# Substitutions in a minibinder against DinB

The target is the putative damage-inducible protein DinB from Thermoactinomycetaceae.

Target sequence: MTKEEYLNDWKRSRAYTRNVMEAMPEDRADFRPADGMMSFREQLLHILYAEEWFLRGILENDWEQRSEFTAENHPDLPSVKAAYPSASERHWKWIEGMEDLEELVKTPLSDQPIPKKTLLRKLVGHEIHHRGQLIVYLRMCGAEPPAYQV

Starting binder sequence: NRRRRLIELLERFLDFLESGDDDEEEGLEAFFAMSKFLDNDGGEEFLYEFFDDDEVIEFYEHYEFLANYPSLPPEFKRQVESFLRRMLRRLRR

Modelled complex:
């Protein structure tokens, strides 16, 4: 997969996530299916938090950083919706600016250094995973999920 | 142990699909059980340990199909069933 192919897939995936986000009634944003599971709002923030963590880890070799994408900083669905465009544009630019995707990176995710492209692939899977849960949250709340993106 | 749990969860999805996928409550419960395993019980880590990255992405795409389609069209149902059986064969070796 080339960087261009990856960025196209990433854009499509993010657009689908934002459509899922828009389908939740604002008064249901704190729904969670069970104690110990993230709420809808927390899941959306986690997608951004994990993405920033991966990307800054790759680019800055700093796996100890904390990001702004917390429930305290984004206390309602409108604040999460407001965060998504700028965060997504920033992350897209970071990926676009990456060089040498075959370069090995030390990471707490593996005992051995692994290629940047491997970490970027794990990040795609991470969003798809959590978006699948968000779709189920919509159905449990009686909301209509957006059309599946083929 | 995580291997056994994943086998059980995949079998639950197959049972749901083979029963005609019309028990929406069971479909949601099967999905929820898998979600809990992946997020809280080391399931995601195990997927990446056992399968390569492309296989894990394929898993999440089919998982997302199940999230969207509690009553899958016949062609999607066969595709997901085939995929789940393929995963089970790998896990049972």
């Amino acid at each position: 997969m080339t960087k261009e192919e990856y960025l196209n897939d990433w854009k499509r995936s993010r657009a689908y996530t934002r459509n899922v986000m828009e389908a939740m009634p604002e008064d249901r944003a704190d729904f969670r299916p069970a104690d110990g599971m993230m709420s809808f709002r927390e899941q959306l923030l986690h997608i951004l938090y994990a993405e920033e963590w991966f990307l800054r880890g790759i680019l800055e070799n700093d796996w100890e950083q904390r990001s702004e994408f917390t429930a305290e900083n984004h206390p309602d669905l409108p604040s999460v919706k407001a965060a998504y465009p700028s965060a997504s544009e920033r992350h897209w630019k970071w990926i676009e600016g990456m060089e040498d995707l075959e370069e090995l990176v030390k990471t707490p995710l593996s005992d051995q250094p692994i290629p940047k492209k491997t970490l970027l692939r794990k990040l795609v899977g991470h969003e798809i995973h959590h978006r699948g849960q968000l779709i189920v949250y919509l159905r449990m709340c009686g909301a209509e999920p957006p059309a599946y993106q083929v | 142990n995580r291997r056994r749990r994943l086998i059980e969860l995949l079998e639950r999805f197959l049972d749901f699909l083979e029963s005609g996928d019309d028990d929406e409550e069971e479909g949601l419960e099967a999905f929820f059980a898998m979600s809990k395993f992946l997020d809280n019980d080391g399931g995601e880590e195990f997927l990446y340990e056992f399968f390569d990255d492309d296989e894990v992405i394929e898993f999440y795409e089919h998982y997302e199909f199940l999230a969207n389609y509690p009553s899958l069209p016949p062609e999607f149902k066969r595709q997901v069933e085939s995929f789940l059986r393929r995963m089970l064969r790998r896990l049972r070796r």

All structures and outcomes here are computed, not measured in experiments.

## Round 1: P70E

The binder's P70, in helix 4, rests against target R139. Predicted binding is essentially unchanged by glutamate, so the starting design remains the template, the best design so far. E70 forms a salt bridge with R139, but an exposed charge pair may gain little over contact with water.

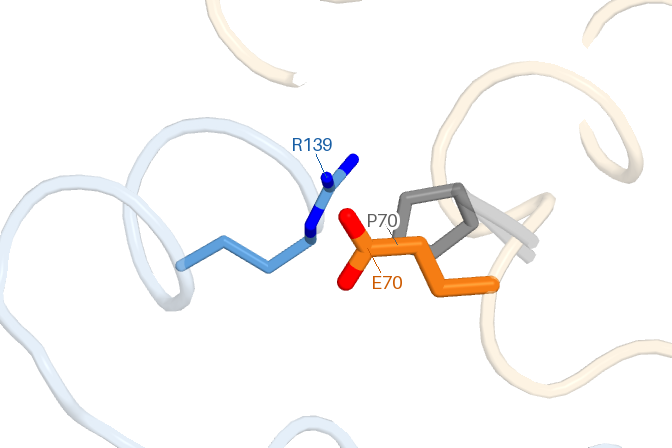
P70E beside target R139, with the old side chain gray, the new one orange and target residues blue. Only one of the repeated predictions is pictured each time, with dashes for its possible hydrogen bonds; some don't hold up in repeat predictions, and the text doesn't count them.

## Round 2: D39G

D39, in binder helix 2, hydrogen-bonds to target H129 and Q133 and lies against H129. The substitution is predicted to be strongly deleterious, and the variant cannot be placed reliably on the target. Glycine removes the carboxylate, a likely anchor, and may also loosen the helix.

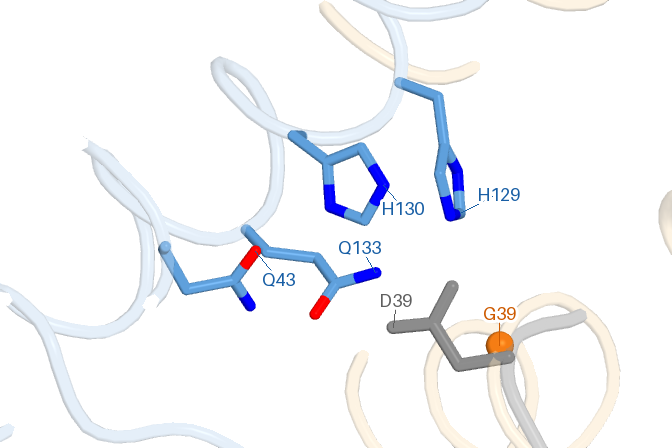
D39G overlaid on the template's pose, with target Q43, H129, H130 and Q133.

## Round 3: Y60S

In helix 4, Y60 covers target G125, I128 and H129. Serine brings a large predicted loss. It still touches G125 and I128 and hydrogen-bonds to the G125 backbone, but misses H129. That bond probably cannot replace a broad ring filling the space over a glycine.

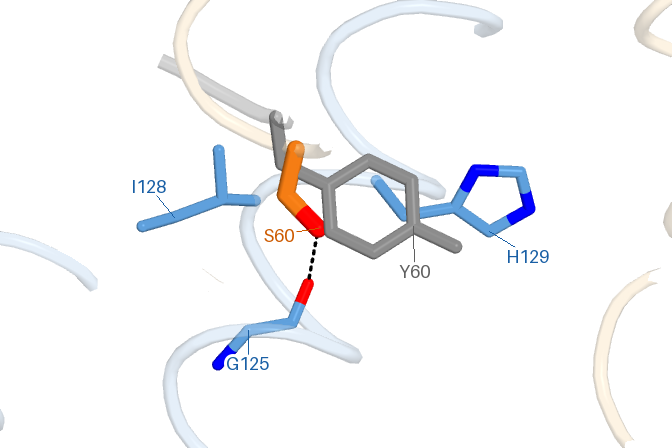
Y60S with target G125, I128 and H129.

## Round 4: V56Y

V56, also in helix 4, makes no consistent contact with the target. The tyrosine variant ranks better and becomes the template. Y56 reaches target K122, whose long aliphatic stem suits an aromatic ring. Binder D53 also meets target T118, and binder Y63 gains a hydrogen bond to target H129, so the benefit may extend along the helix.

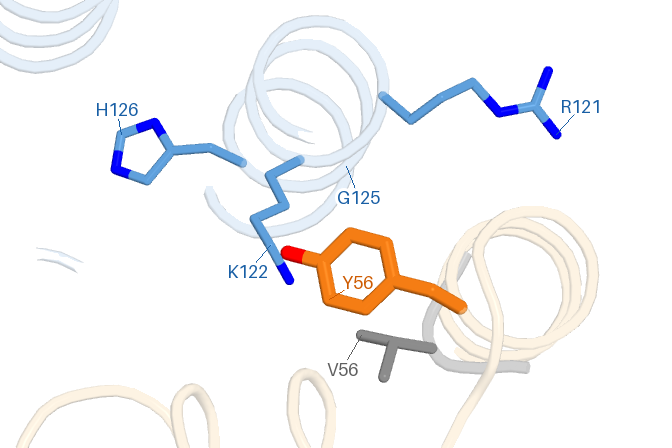
V56Y with target R121, K122, G125 and H126.

## Round 5: F31Y

F31, in helix 2, sits on target G132, Q133 and V136. Adding a hydroxyl is computed to be unfavorable. Y31 keeps these contacts and binder Y69 reaches target R139, but binder Y63 loses its packing and hydrogen bond with target H129. The cost may lie in disturbing that neighbor.

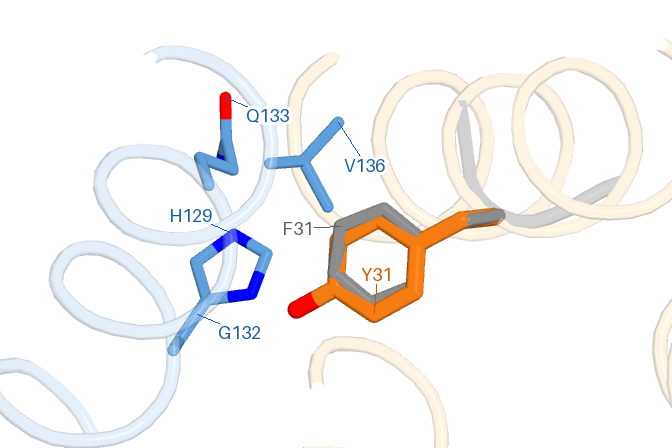
F31Y with target H129, G132, Q133 and V136.

## Round 6: F31Q

Glutamine now replaces the same ring over target G132, Q133 and V136. Predicted binding is sharply reduced. Q31 retains only V136, binder Y63 shifts from target H129 to G132, and binder E64 leaves target I135. A flexible amide seems a poor filler for this patch.

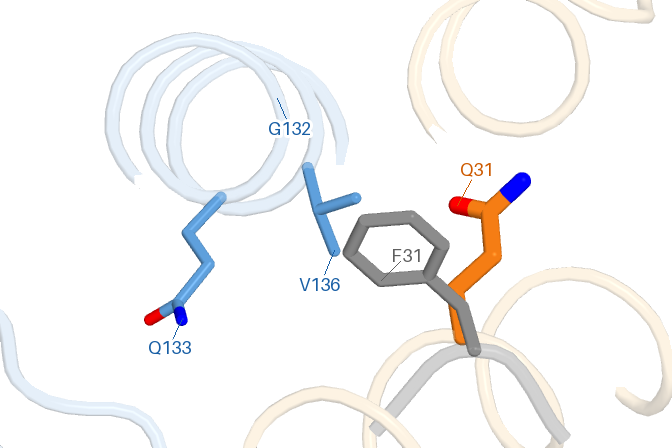
F31Q with target G132, Q133 and V136.

## Round 7: F76K

F76, in helix 5, touches target Y148. Lysine is predicted to be beneficial and joins the template. K76 still contacts Y148, and binder L72 and P73 now meet it too. Replacing the bulky ring may let their loop settle around the tyrosine.

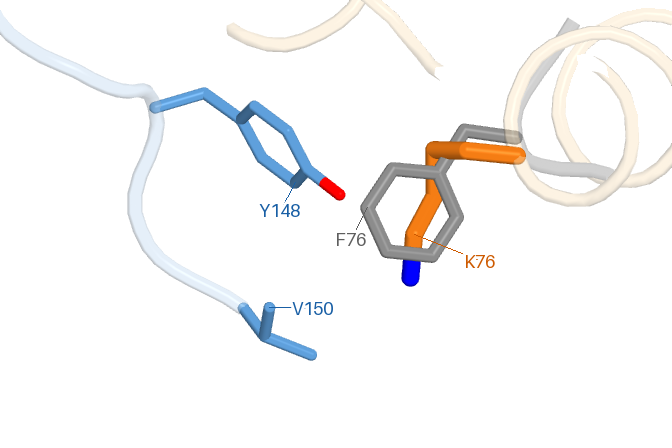
F76K with target Y148 and V150.

## Round 8: L38M/Y63F/N68D

L38 in helix 2 and Y63 in helix 4 both touch target H129, with Y63 also hydrogen-bonding to it. N68 hydrogen-bonds to target Y16 and lies against I135 and Y148. The combination ranks worse. M38 keeps its contact, F63 loses steady contact with the target, and D68 trades its partners for P145 and a salt bridge with R139. Lost hydrogen bonds may contribute, but no single substitution can be blamed.

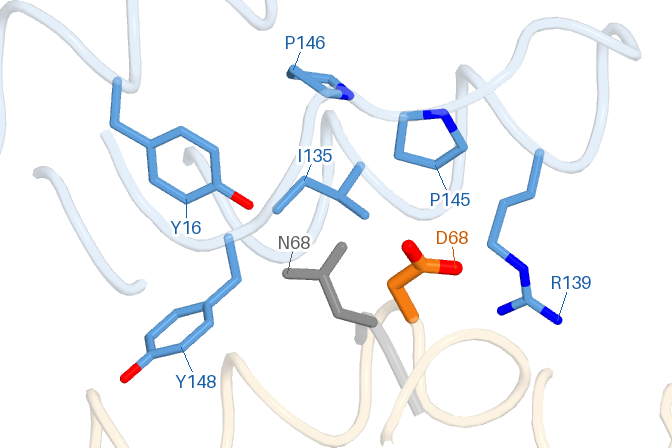
N68D with target Y16, I135, R139, P145, P146 and Y148.

## Round 9: F32Y/L38R/D39E

Along helix 2, F32 contacts target P33, M37, V136 and M140, L38 touches H129, and D39 hydrogen-bonds to H129 and Q133. The result is a large predicted loss, with no dependable binding pose. Added polarity at 32 and 38 could disrupt packing, and glutamate could overshoot the aspartate's partners, but these effects cannot be separated.

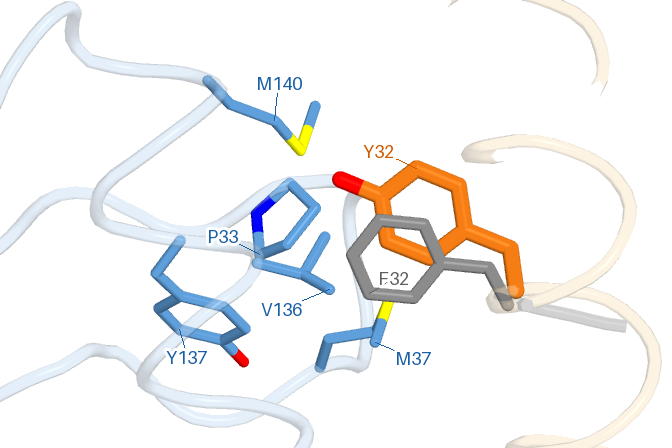
F32Y superimposed on the template's pose, with target P33, M37, V136, Y137 and M140.

## Round 10: D41F

D41, in helix 2, has no lasting partner on the target. Phenylalanine is predicted to be neutral and is not kept. F41 finds no partner either, so its hydrophobic surface apparently adds nothing to the interface.

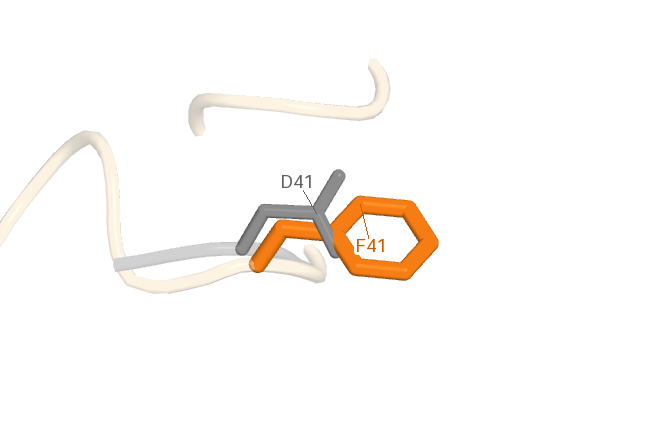
D41F, with no target residue near enough to draw.

## Round 11: A67V

A67, in helix 4, nestles against target G132 and I135 and makes a backbone hydrogen bond to R139. Valine ranks worse. It preserves these interactions, but binder E64 and N68 lose target I135, and binder Y63 no longer packs against target H129. The branched side chain probably crowds a close fit.

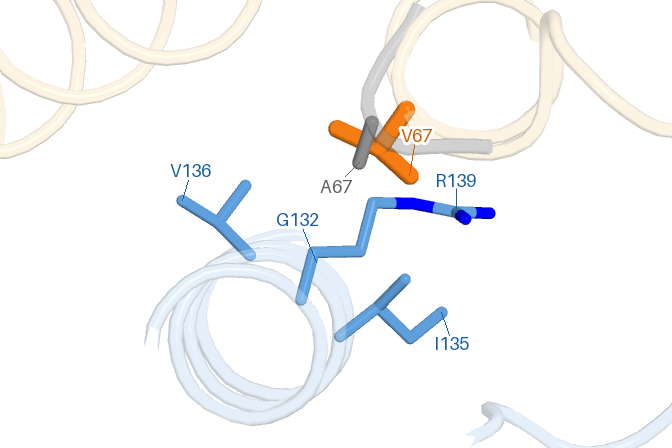
A67V with target G132, I135, V136 and R139.

## Round 12: F31Y

Tyrosine again replaces F31 over target G132, Q133 and V136, now in the template containing K76. This time predicted binding is about the same, and F31 stays. Y31 holds the same contacts, while binder N68 moves from target Y16 and Y148 toward R139 and P145. Binder Y63 loses only its packing with target H129, which might explain the milder result.

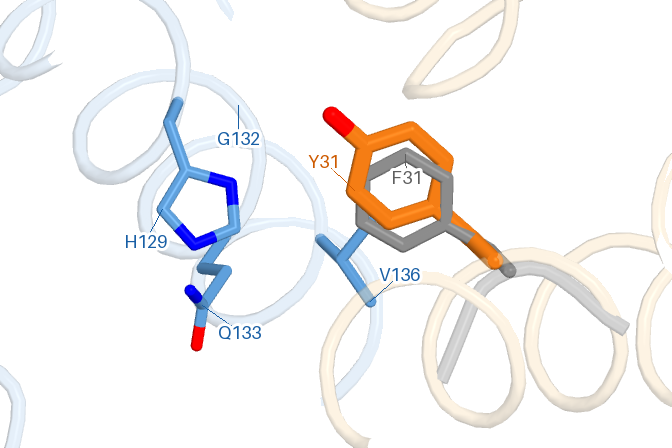
F31Y with target H129, G132, Q133 and V136.

## Round 13: F31M

Methionine takes the place of F31 against target G132, Q133 and V136. It is predicted to be deleterious. Like glutamine, M31 keeps only V136, and a new hydrogen bond from binder N40 to the target's G36 backbone does not compensate. Hydrophobicity alone seems insufficient, and a flat shape may matter.

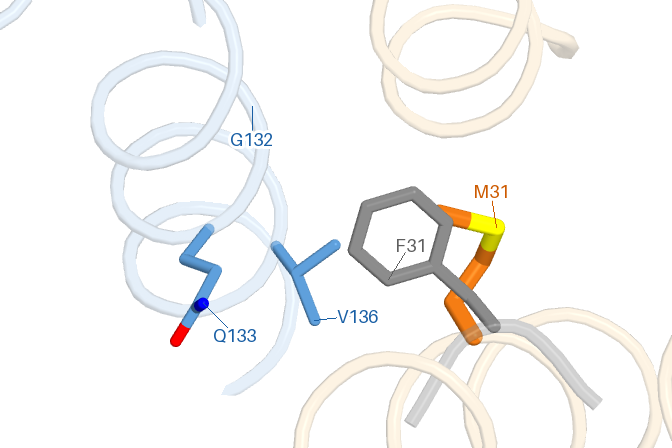
F31M with target G132, Q133 and V136.

## Round 14: E24D

E24, in helix 2, forms a salt bridge with target R139. Shortening it is computed to be neutral, leaving the template as it is. D24 maintains the bridge, probably because the flexible arginine can adjust. Binder N68 loses its hydrogen bond to target Y16, suggesting that this bond is dispensable.

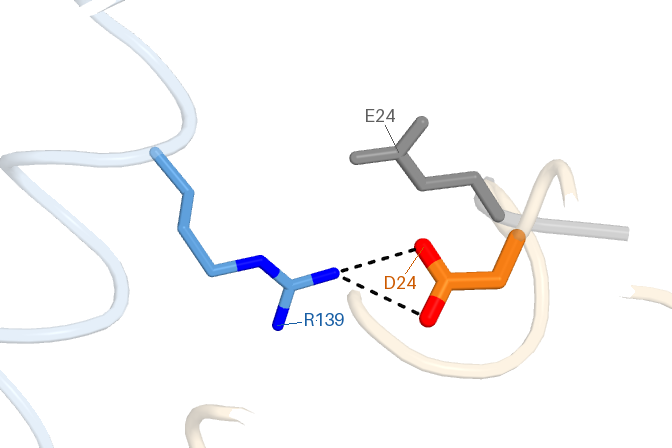
E24D with target R139.

## Round 15: L72I

L72, in the loop after helix 4, leans on target Y148. Its isomer ranks far worse. I72 loses the contact, as do binder P73 and K76. Branching closer to the backbone may reshape the loop and separate the whole group from Y148.

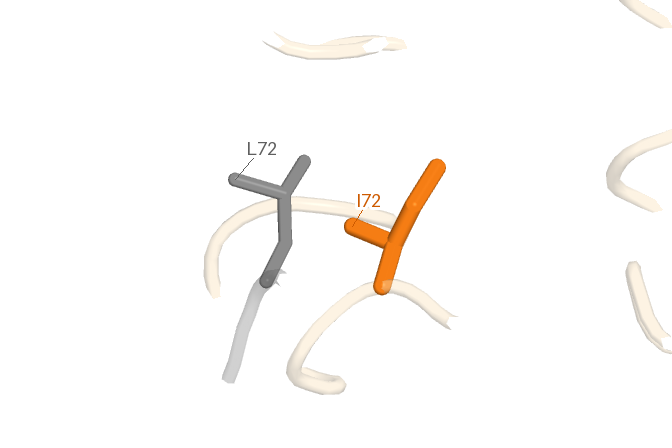
L72I, with the old binder laid onto the new pose and no target residue close enough to show.

## Round 16: E64D

E64, in helix 4, lies along target Y16, I128 and I135 and forms a salt bridge with R131. Aspartate is computed to be highly unfavorable. The bridge survives, but the packing disappears. Unlike at position 24, the extra methylene seems to matter as part of the contact surface.

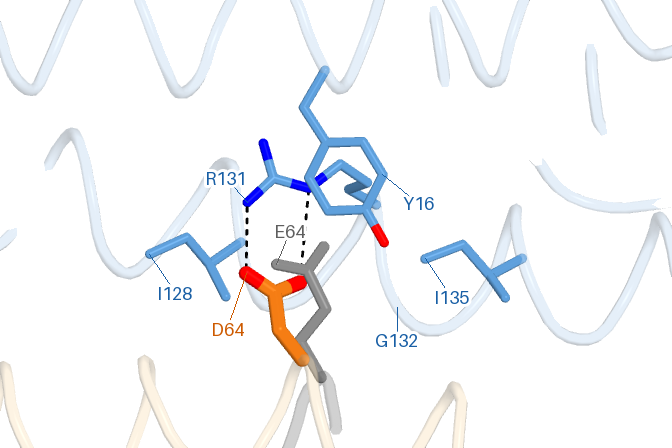
E64D with target Y16, I128, R131, G132 and I135.

## Round 17: F31H/F32I/I57V

F31 covers target G132, Q133 and V136, F32 contacts P33, M37, V136 and M140, and I57 in helix 4 touches R121 and V124. Predicted binding is improved, and all three substitutions are kept. Each touches less: H31 retains V136, I32 keeps P33, M37 and M140, and V57 keeps R121. However, binder L28 gains contact with target V136 and M140, and binder K36 with target M37. Smaller side chains may let helix 2 settle differently, though no substitution can be credited alone.

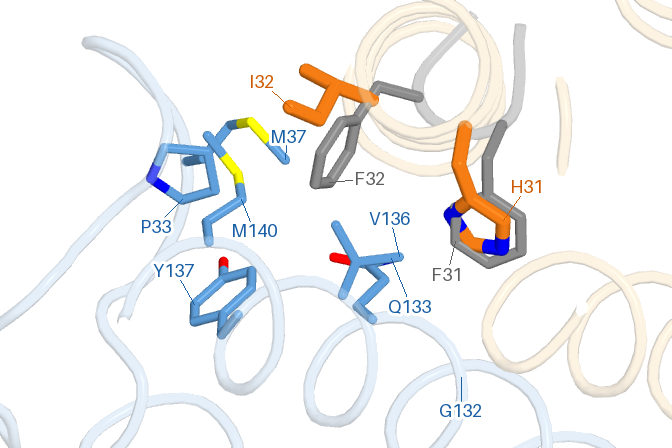
F32I and F31H with target P33, M37, G132, Q133, V136, Y137 and M140.

## The final design

The best design carries F31H/F32I/V56Y/I57V/F76K. It ranks far better than the start, and its interface is predicted with confidence.

Final binder sequence: NRRRRLIELLERFLDFLESGDDDEEEGLEAHIAMSKFLDNDGGEEFLYEFFDDDEYVEFYEHYEFLANYPSLPPEKKRQVESFLRRMLRRLRR

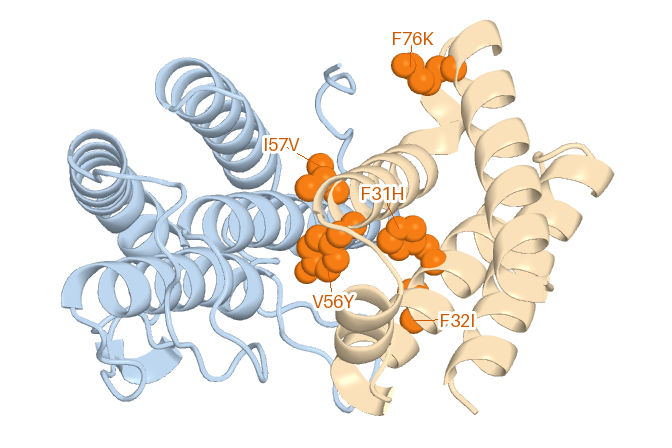
The final complex, with the target pale blue, the binder pale orange and side chains that differ from the start as orange spheres.

## What this target wants from a binder

The predictions favor binder helices 2 and 4 fitted closely against the target helix containing G125 through M140. At the center, they favor aspartate at binder position 39 for target H129 and Q133, a large aromatic at 60 over target G125 and I128, and a small alanine at 67 against target G132. Position 64 needs glutamate's length as well as its charge to cover target I128 and I135 while pairing with R131.

Toward the edges, they favor tyrosine at 56 against target K122, leucine at 72 against target Y148, and lysine over phenylalanine at 76. Nonpolar residues at 28 and 32 suit target M140 and its surroundings. Position 31 fares best with a ring, although histidine is supported only alongside I32 and V57. Either acidic residue serves at 24.

The predictions argue against glycine at 39, shortening 60 or 64, beta-branched residues at 67 or 72, and flexible chains at 31. An extra salt bridge at 70 or a hydrophobic group out of the target's reach offers no predicted gain.